Biochemist: How does a small protein grip a surface where hydrophobic side chains lie among acids and bases? It has to cover the greasy parts without stranding charges away from water. Our target is a DUF4440 domain-containing protein from Actinomycetes, and our binder is a 79-residue minibinder.

The target sequence: MMRQLADRPEDVPMVFAERFNTGDVEAVAEVYERGAVFVAEPGSPLTGDEAHAANGRFVLLGLPITVRPRHVYTTGDIALLIVDWLIEGTDRDGRPVHIEGTATDVARRGQDGRWRYAIDNPFGVQPGIGGQL

The starting binder: MRKRRGYGAFLVYVGGRYFLILAFDEEAFRRSVRRALRRLSPEEREEFKEEVLEELEFFYDEDDEEYRAFRRALLEEFR

Structure prediction before any mutation:
């Protein structure tokens, strides 16, 4: 394990980003609980192998992510994280890529004292298709 | 030559935006394709179709039943 998992909930996004930026899909997977939910698109929660595959495709873009935690609200062993993020660069076809969002994530402290994502919801503030108020 | 499965998903970049295309089953595939098409101009839709076909060809053998099903599903969404 090259990078230590977070000892505090506010550090989970930075640990995630550092691992994401190595391109190591398995190192990123360690930031998640077993059974964690990855919401690949609004309304599309994934778990297990599907979550791993979908998240892994973002990592394998090979483009850097920048994260800026906006708010972290903690009660006991659970935290709600509001995190601005950006993936930017050039794809394999030479085209510019700019993907950004404000995540609404849940982190949880494990028995080992380490904090991991329980829910990774990167587009949590975006409406879904046909999701008008 | 070993074929890589697409990890159940593809990323397709068209019109300055990415689109996550799910390939766990035909329903998920059609849903994500439809979502993408609603956000694309006619010119961008043709590019999107070609990019999705390229991803399918990259991750599947052409005689794979999944490839054939996904390719048919994609083309049907273009009518």
């Amino acid at each position: 394990m090259m990078r230590q998992l977070a000892d505090r909930p506010e550090d989970v996004p930075m640990v995630f980003a550092e691992r994401f930026n190595t391109g190591d899909v398995e190192a990123v997977a360690e930031v998640y609980e077993r059974g964690a939910v990855f919401v690949a698109e609004p309304g599309s929660p994934l778990t297990g192998d599907e979550a791993h595959a979908a998240n892994g495709r973002f990592v394998l873009l090979g483009l850097p992510i920048t994260v800026r935690p906006r708010h972290v609200y903690t009660t006991g062993d659970i935290a709600l994280l509001i995190v601005d993020w950006l993936i930017e660069g050039t794809d394999r076809d030479g085209r510019p890529v700019h993907i950004e969002g404000t995540a609404t994530d849940v982190a949880r402290r494990g028995q080992d004292g380490r904090w991991r994502y329980a829910i990774d919801n990167p587009f949590g503030v975006q409406p879904g298709i046909g999701g008008q108020l | 030559m070993r074929k890589r499965r697409g990890y159940g998903a593809f990323l397709v970049y068209v019109g300055g935006r990415y689109f996550l295309i799910l390939a766990f089953d035909e329903e998920a595939f059609r849903r994500s394709v439809r979502r993408a098409l609603r956000r694309l101009s006619p010119e961008e839709r043709e590019e999107f179709k070609e990019e999705v076909l390229e991803e399918l060809e990259f991750f599947y053998d052409e005689d794979d039943e999944e490839y054939r099903a996904f390719r048919r599903a994609l083309l049907e969404e273009f009518r």

Structural biologist: The structures and the changes in binding are all predictions, with no measurement behind them. We compare each mutant with the template, the best binder so far. Initially that is the starting sequence, which has no reliable placement on the target.

Biochemist: What does F24D do, in a binder loop?

Structural biologist: It is predicted to impair binding. An aromatic ring gives way to a small acid, but neither version docks convincingly, so contacts cannot tell us why. F24 stays.

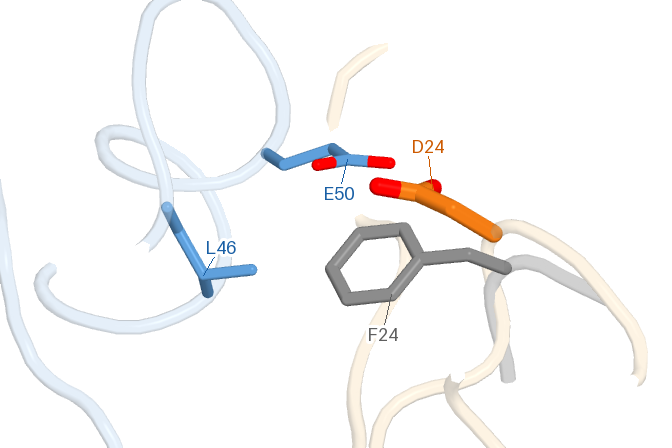
F24D is shown with the old side chain in gray, the new one in orange, and target L46 and E50 in blue. Dashes in these pictures mark polar contacts in a single prediction; only those that persist from model to model count as bonds in the text.

Biochemist: And R35N, in the binder's first helix?

Structural biologist: Predicted affinity is about the same. Removing this positive charge leaves the binder's placement unresolved, and we keep the starting template.

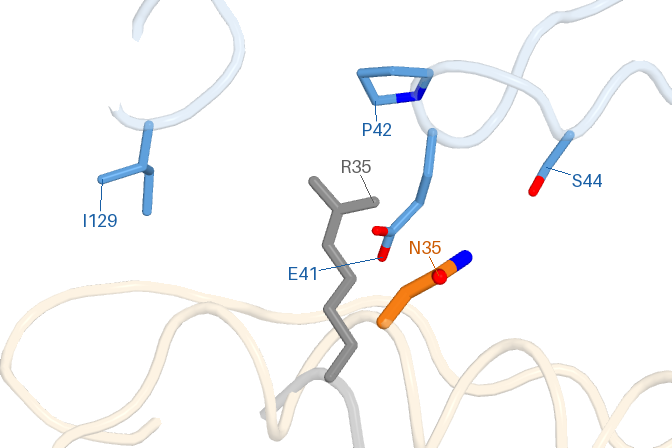
R35N is shown with target E41, P42, S44 and I129.

Biochemist: What about Y13R/E54R/F58Y, spanning the first strand and second helix?

Structural biologist: That mutant is predicted to bind better and becomes the template. A defined interface now appears. Binder R13 hydrogen-bonds to the backbone of target P96, binder R54 forms a salt bridge with target D93, and binder Y58 rests against target R92. Replacing an acid with a base near an aspartate plausibly helps, although both new arginines also approach the positive target R95. The substitutions arrive together, so none can take the credit alone.

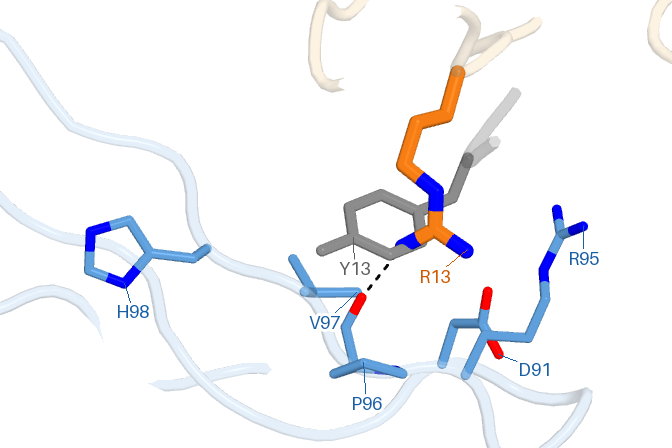
Y13R appears with target D91, R95, P96, V97 and H98.

Biochemist: How does E62T fare?

Structural biologist: Predicted binding is essentially unchanged. Neither side chain at this binder loop position makes lasting contact with the target, and the substitution is not carried forward.

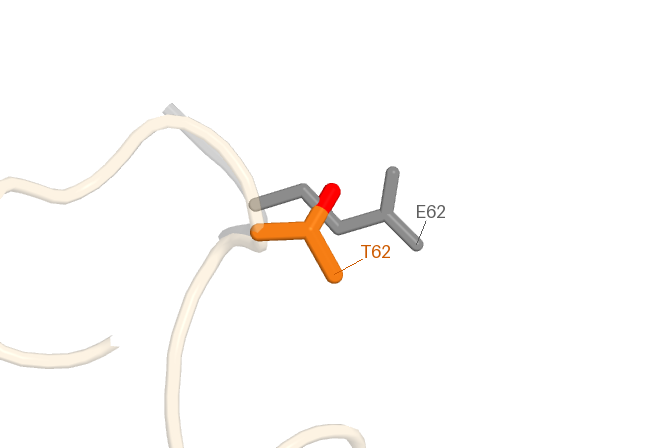
E62T is shown with no target residue near enough to draw.

Biochemist: What happens with Y18V, on the second strand?

Structural biologist: It brings a predicted gain and joins the template. The tyrosine touches target I99, whereas valine meets both I99 and F58. Binder R13 also gains contact with target V97 and I99, and binder L20 with target A40. My inference is that a compact side chain, well suited to a strand, lets the sheet settle closer to this hydrophobic patch.

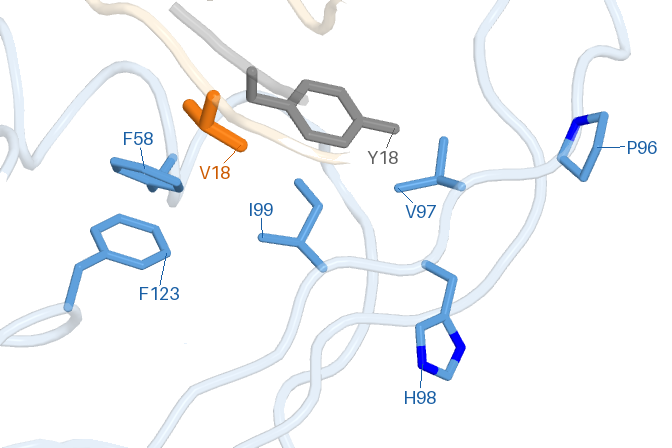
Y18V is shown with target residues including F58, V97, I99 and F123.

Biochemist: And A9E/E51K/Y58G?

Structural biologist: Predicted affinity is far lower, and the binder no longer docks reliably. In the template, binder A9 sits against target A53 and makes a backbone hydrogen bond to target R57, binder E51 pairs with target R95, and binder Y58 leans on target R92. The mutant puts an acid at a nonpolar contact, reverses a paired charge and removes a ring. Any of these could contribute.

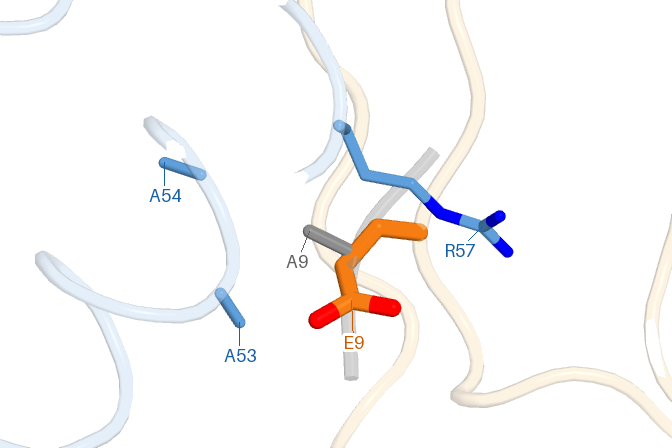
A9E appears with target A53, A54 and R57.

Biochemist: What about L22K/E51A/Y58F?

Structural biologist: That is a large predicted loss, again with no dependable complex. Binder L22, on the second strand, normally lies against target L46 and E50, and lysine brings a charge there. Meanwhile, alanine cannot form the salt bridge to target R95, and the ring beside target R92 loses its hydroxyl. I cannot separate their effects.

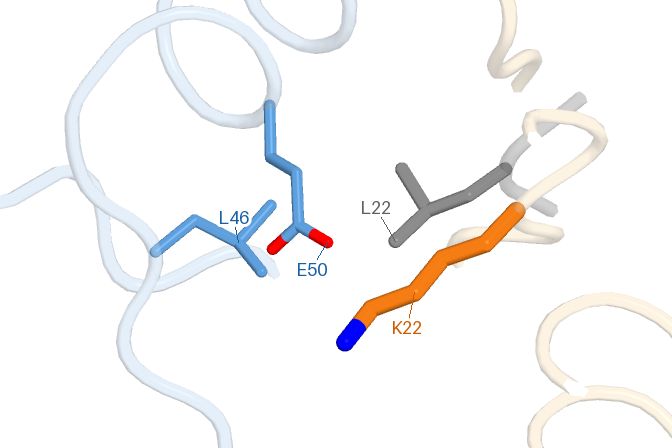
L22K is shown with target L46 and E50.

Biochemist: What does A9M do by itself?

Structural biologist: It is predicted to bind far worse. The defined interface disappears, including the alanine's contact with target A53. Methionine is nonpolar too, so size is the likely problem: the binder strand seems to lie too close to the target helix for a long side chain. That would also fit the mutant containing A9E.

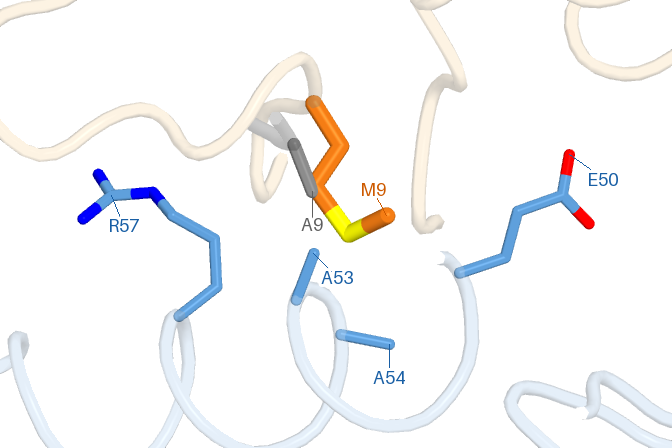
A9M appears with target E50, A53, A54 and R57.

Biochemist: And L22N alone?

Structural biologist: Predicted affinity falls sharply. Asparagine hydrogen-bonds to target E50 but gives up leucine's packing against target L46 and E50. The salt bridge from binder R31 to target E50 also goes, as does the contact of binder L20 with target R57. A hydrogen bond that water could equally supply seems poor compensation for lost nonpolar packing.

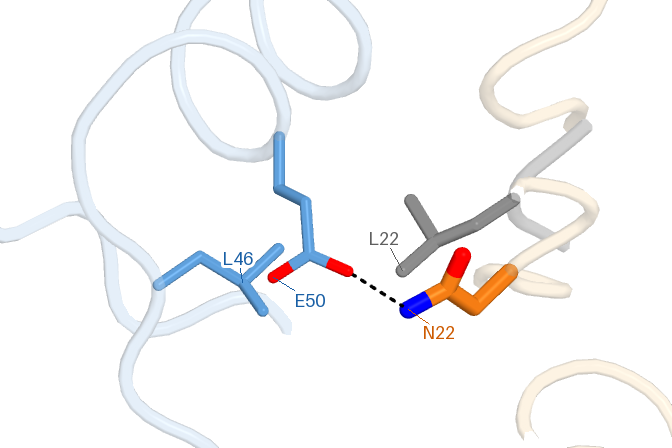
L22N is shown with target L46 and E50.

Biochemist: How about F59V, in the second helix?

Structural biologist: It is predicted to impair binding. The phenylalanine lies against target R57, while valine makes no persistent contact, and binder L20 loses touch with that arginine too. Binder R54 also ends up near the like-charged target R92. An aromatic face is a good partner for arginine, and valine probably lacks the reach.

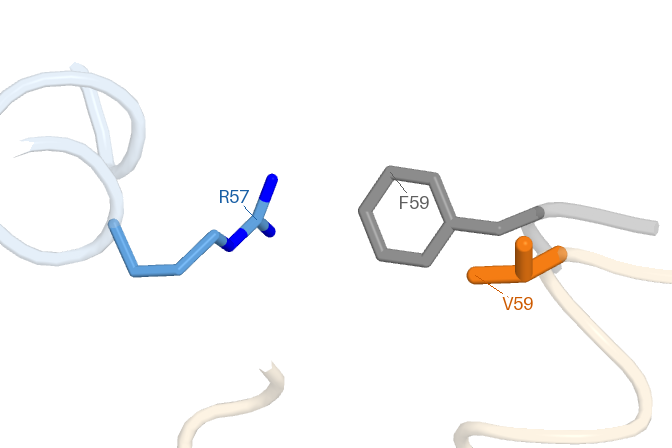
F59V appears with target R57.

Biochemist: What comes of F10W/L22W/F24H?

Structural biologist: Predicted affinity is lower. Binder W22 keeps the contacts with target L46 and E50 and adds A53, but binder H24 loses the phenylalanine's hold on target D49, E50 and A53. Binder W10 gives up a marginal contact with target R57. Binder A9 and L20 also lose packing, so the added bulk may lift the sheet, though no single substitution can be blamed.

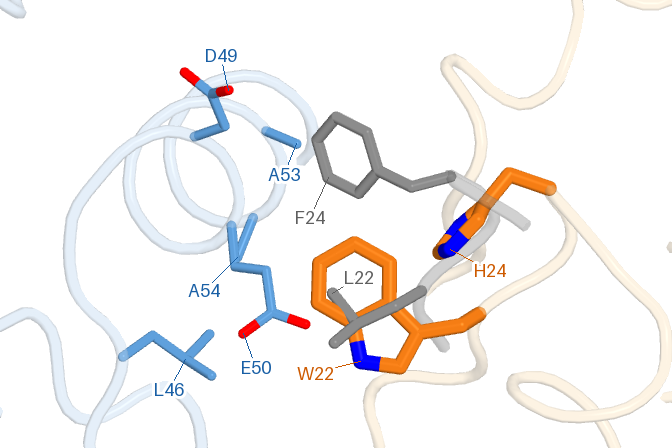
L22W and F24H are shown with target L46, D49, E50, A53 and A54.

Biochemist: And R54K?

Structural biologist: It is predicted to bind worse. Lysine preserves the salt bridge with target D93 and stays near the positive target R95, but no longer packs against it. Binder L20 also parts from target R57. Arginine's flat guanidinium group can stack with another arginine, which may explain why charge alone is insufficient.

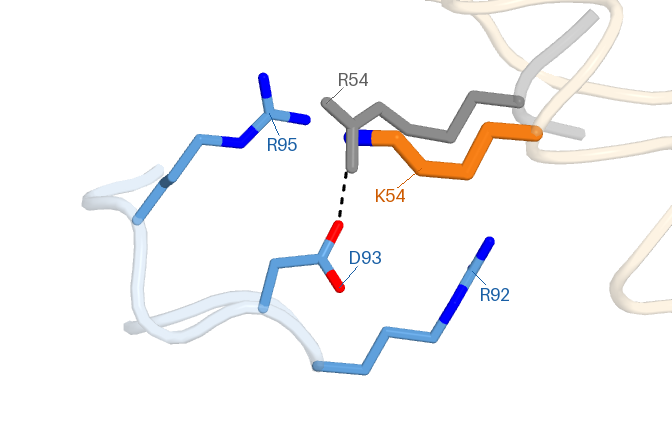
R54K appears with target R92, D93 and R95.

Biochemist: What does E51Y do, on the same helix?

Structural biologist: The result is a predicted loss. The salt bridge to target R95 disappears, tyrosine finds no stable partner, and binder L20 again loses target R57. An acid seems useful here, perhaps because it offsets the positive charges gathered nearby. The template keeps E51.

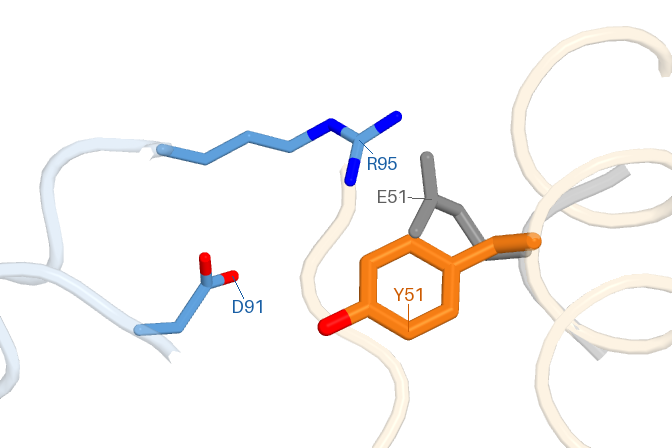
E51Y is shown with target D91 and R95.

Biochemist: What about G8P, in the loop before the first strand?

Structural biologist: Predicted affinity is far higher, making this the new template. Proline, like glycine, only grazes target A53, so the differences lie elsewhere. Binder Y7 gains a hydrogen bond to the backbone of target A53, and binder E55 a salt bridge with target R57, although that arginine loses its hydrogen bond with binder A9 and its contact with binder L20. Proline restricts the backbone and may hold the loop in a useful shape.

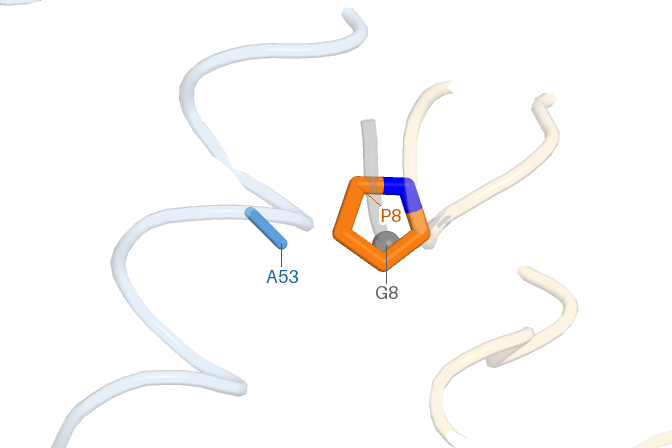
G8P appears with target A53.

Biochemist: And P8I at that same position?

Structural biologist: It is predicted to impair binding greatly, so proline stays. Isoleucine makes no sustained contact, and binder Y7 loses its hydrogen bond to target A53 and its packing against target A53 and R57. New contacts from binder Y7 to target D49 and binder R35 to target S44 do not compensate. This supports the idea that position 8 works by orienting its neighbour.

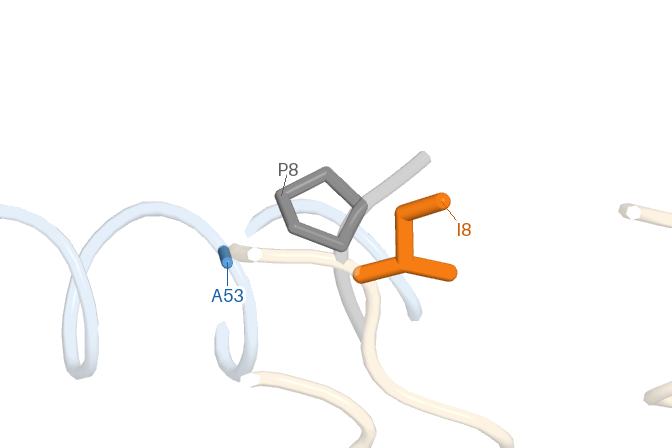
P8I is shown with target A53.

Biochemist: How does F59A fare?

Structural biologist: Predicted affinity drops. Target R57 loses both the ring and its salt bridge with binder E55, and binder L22 slips off target L46. As with valine, a small aliphatic side chain appears unable to do the ring's job.

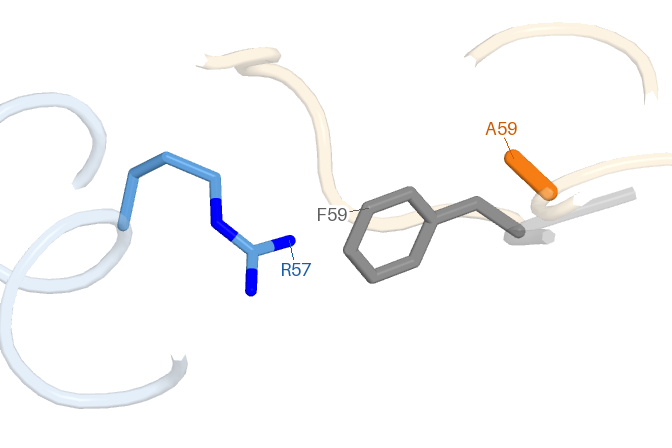
F59A appears with target R57.

Biochemist: What does F10L do, on the first strand?

Structural biologist: It is predicted to improve binding and is carried forward. Both side chains merely brush target R57. Elsewhere, binder R39 gains a hydrogen bond to the backbone of target P42. The binder's own packing may adjust, but the local contacts do not explain the gain.

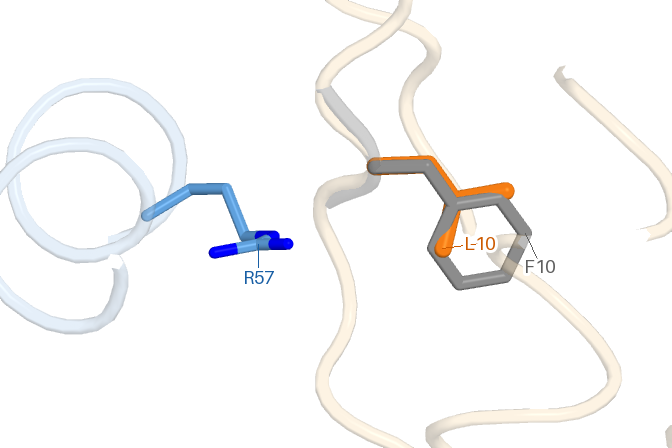
F10L is shown with target R57.

Biochemist: Which design is best overall?

Structural biologist: The one carrying G8P/F10L/Y13R/Y18V/E54R/F58Y. It is predicted to bind far better than the start, with a confidently modelled interface.

Its sequence: MRKRRGYPALLVRVGGRVFLILAFDEEAFRRSVRRALRRLSPEEREEFKEEVLRELEYFYDEDDEEYRAFRRALLEEFR

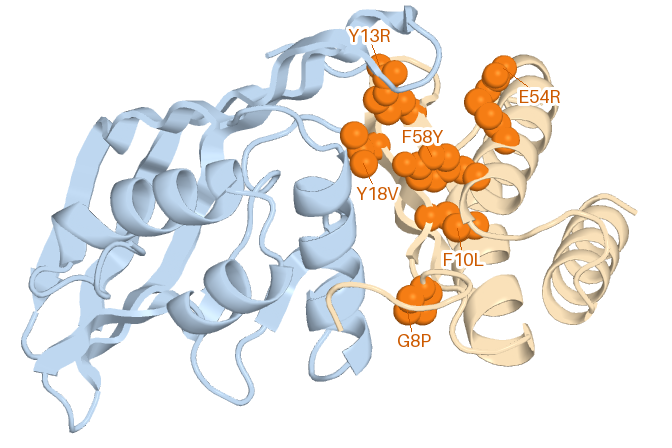
The whole final complex shows the target in pale blue, the binder in pale orange, and side chains that differ from the start as orange spheres.

Biochemist: So what does this target want from a binder?

Structural biologist: The predictions favor a closely fitting nonpolar sheet face: a tiny A9 against target A53, a compact V18 against target F58, I99 and F123, and L22 against target L46 and E50. Binder L11, L20 and the loop residue F24 extend that surface, though the two leucines are never varied. Proline is favored at binder position 8, apparently to lay Y7 along the target helix.

Around that face, they favor paired charges and side chains that can lie against arginine. Binder E51 pairs with target R95, and binder E55 with target R57 and R92. Binder R13, R31 and R39 meet target D91, E50 and E41, respectively, while binder R54, Y58 and F59 rest against target R95, R92 and R57.

On the binder, the predictions argue against a long side chain at 9, a small polar one at 22, isoleucine at 8, lysine at 54, and removing either the acid at 51 or the ring at 59.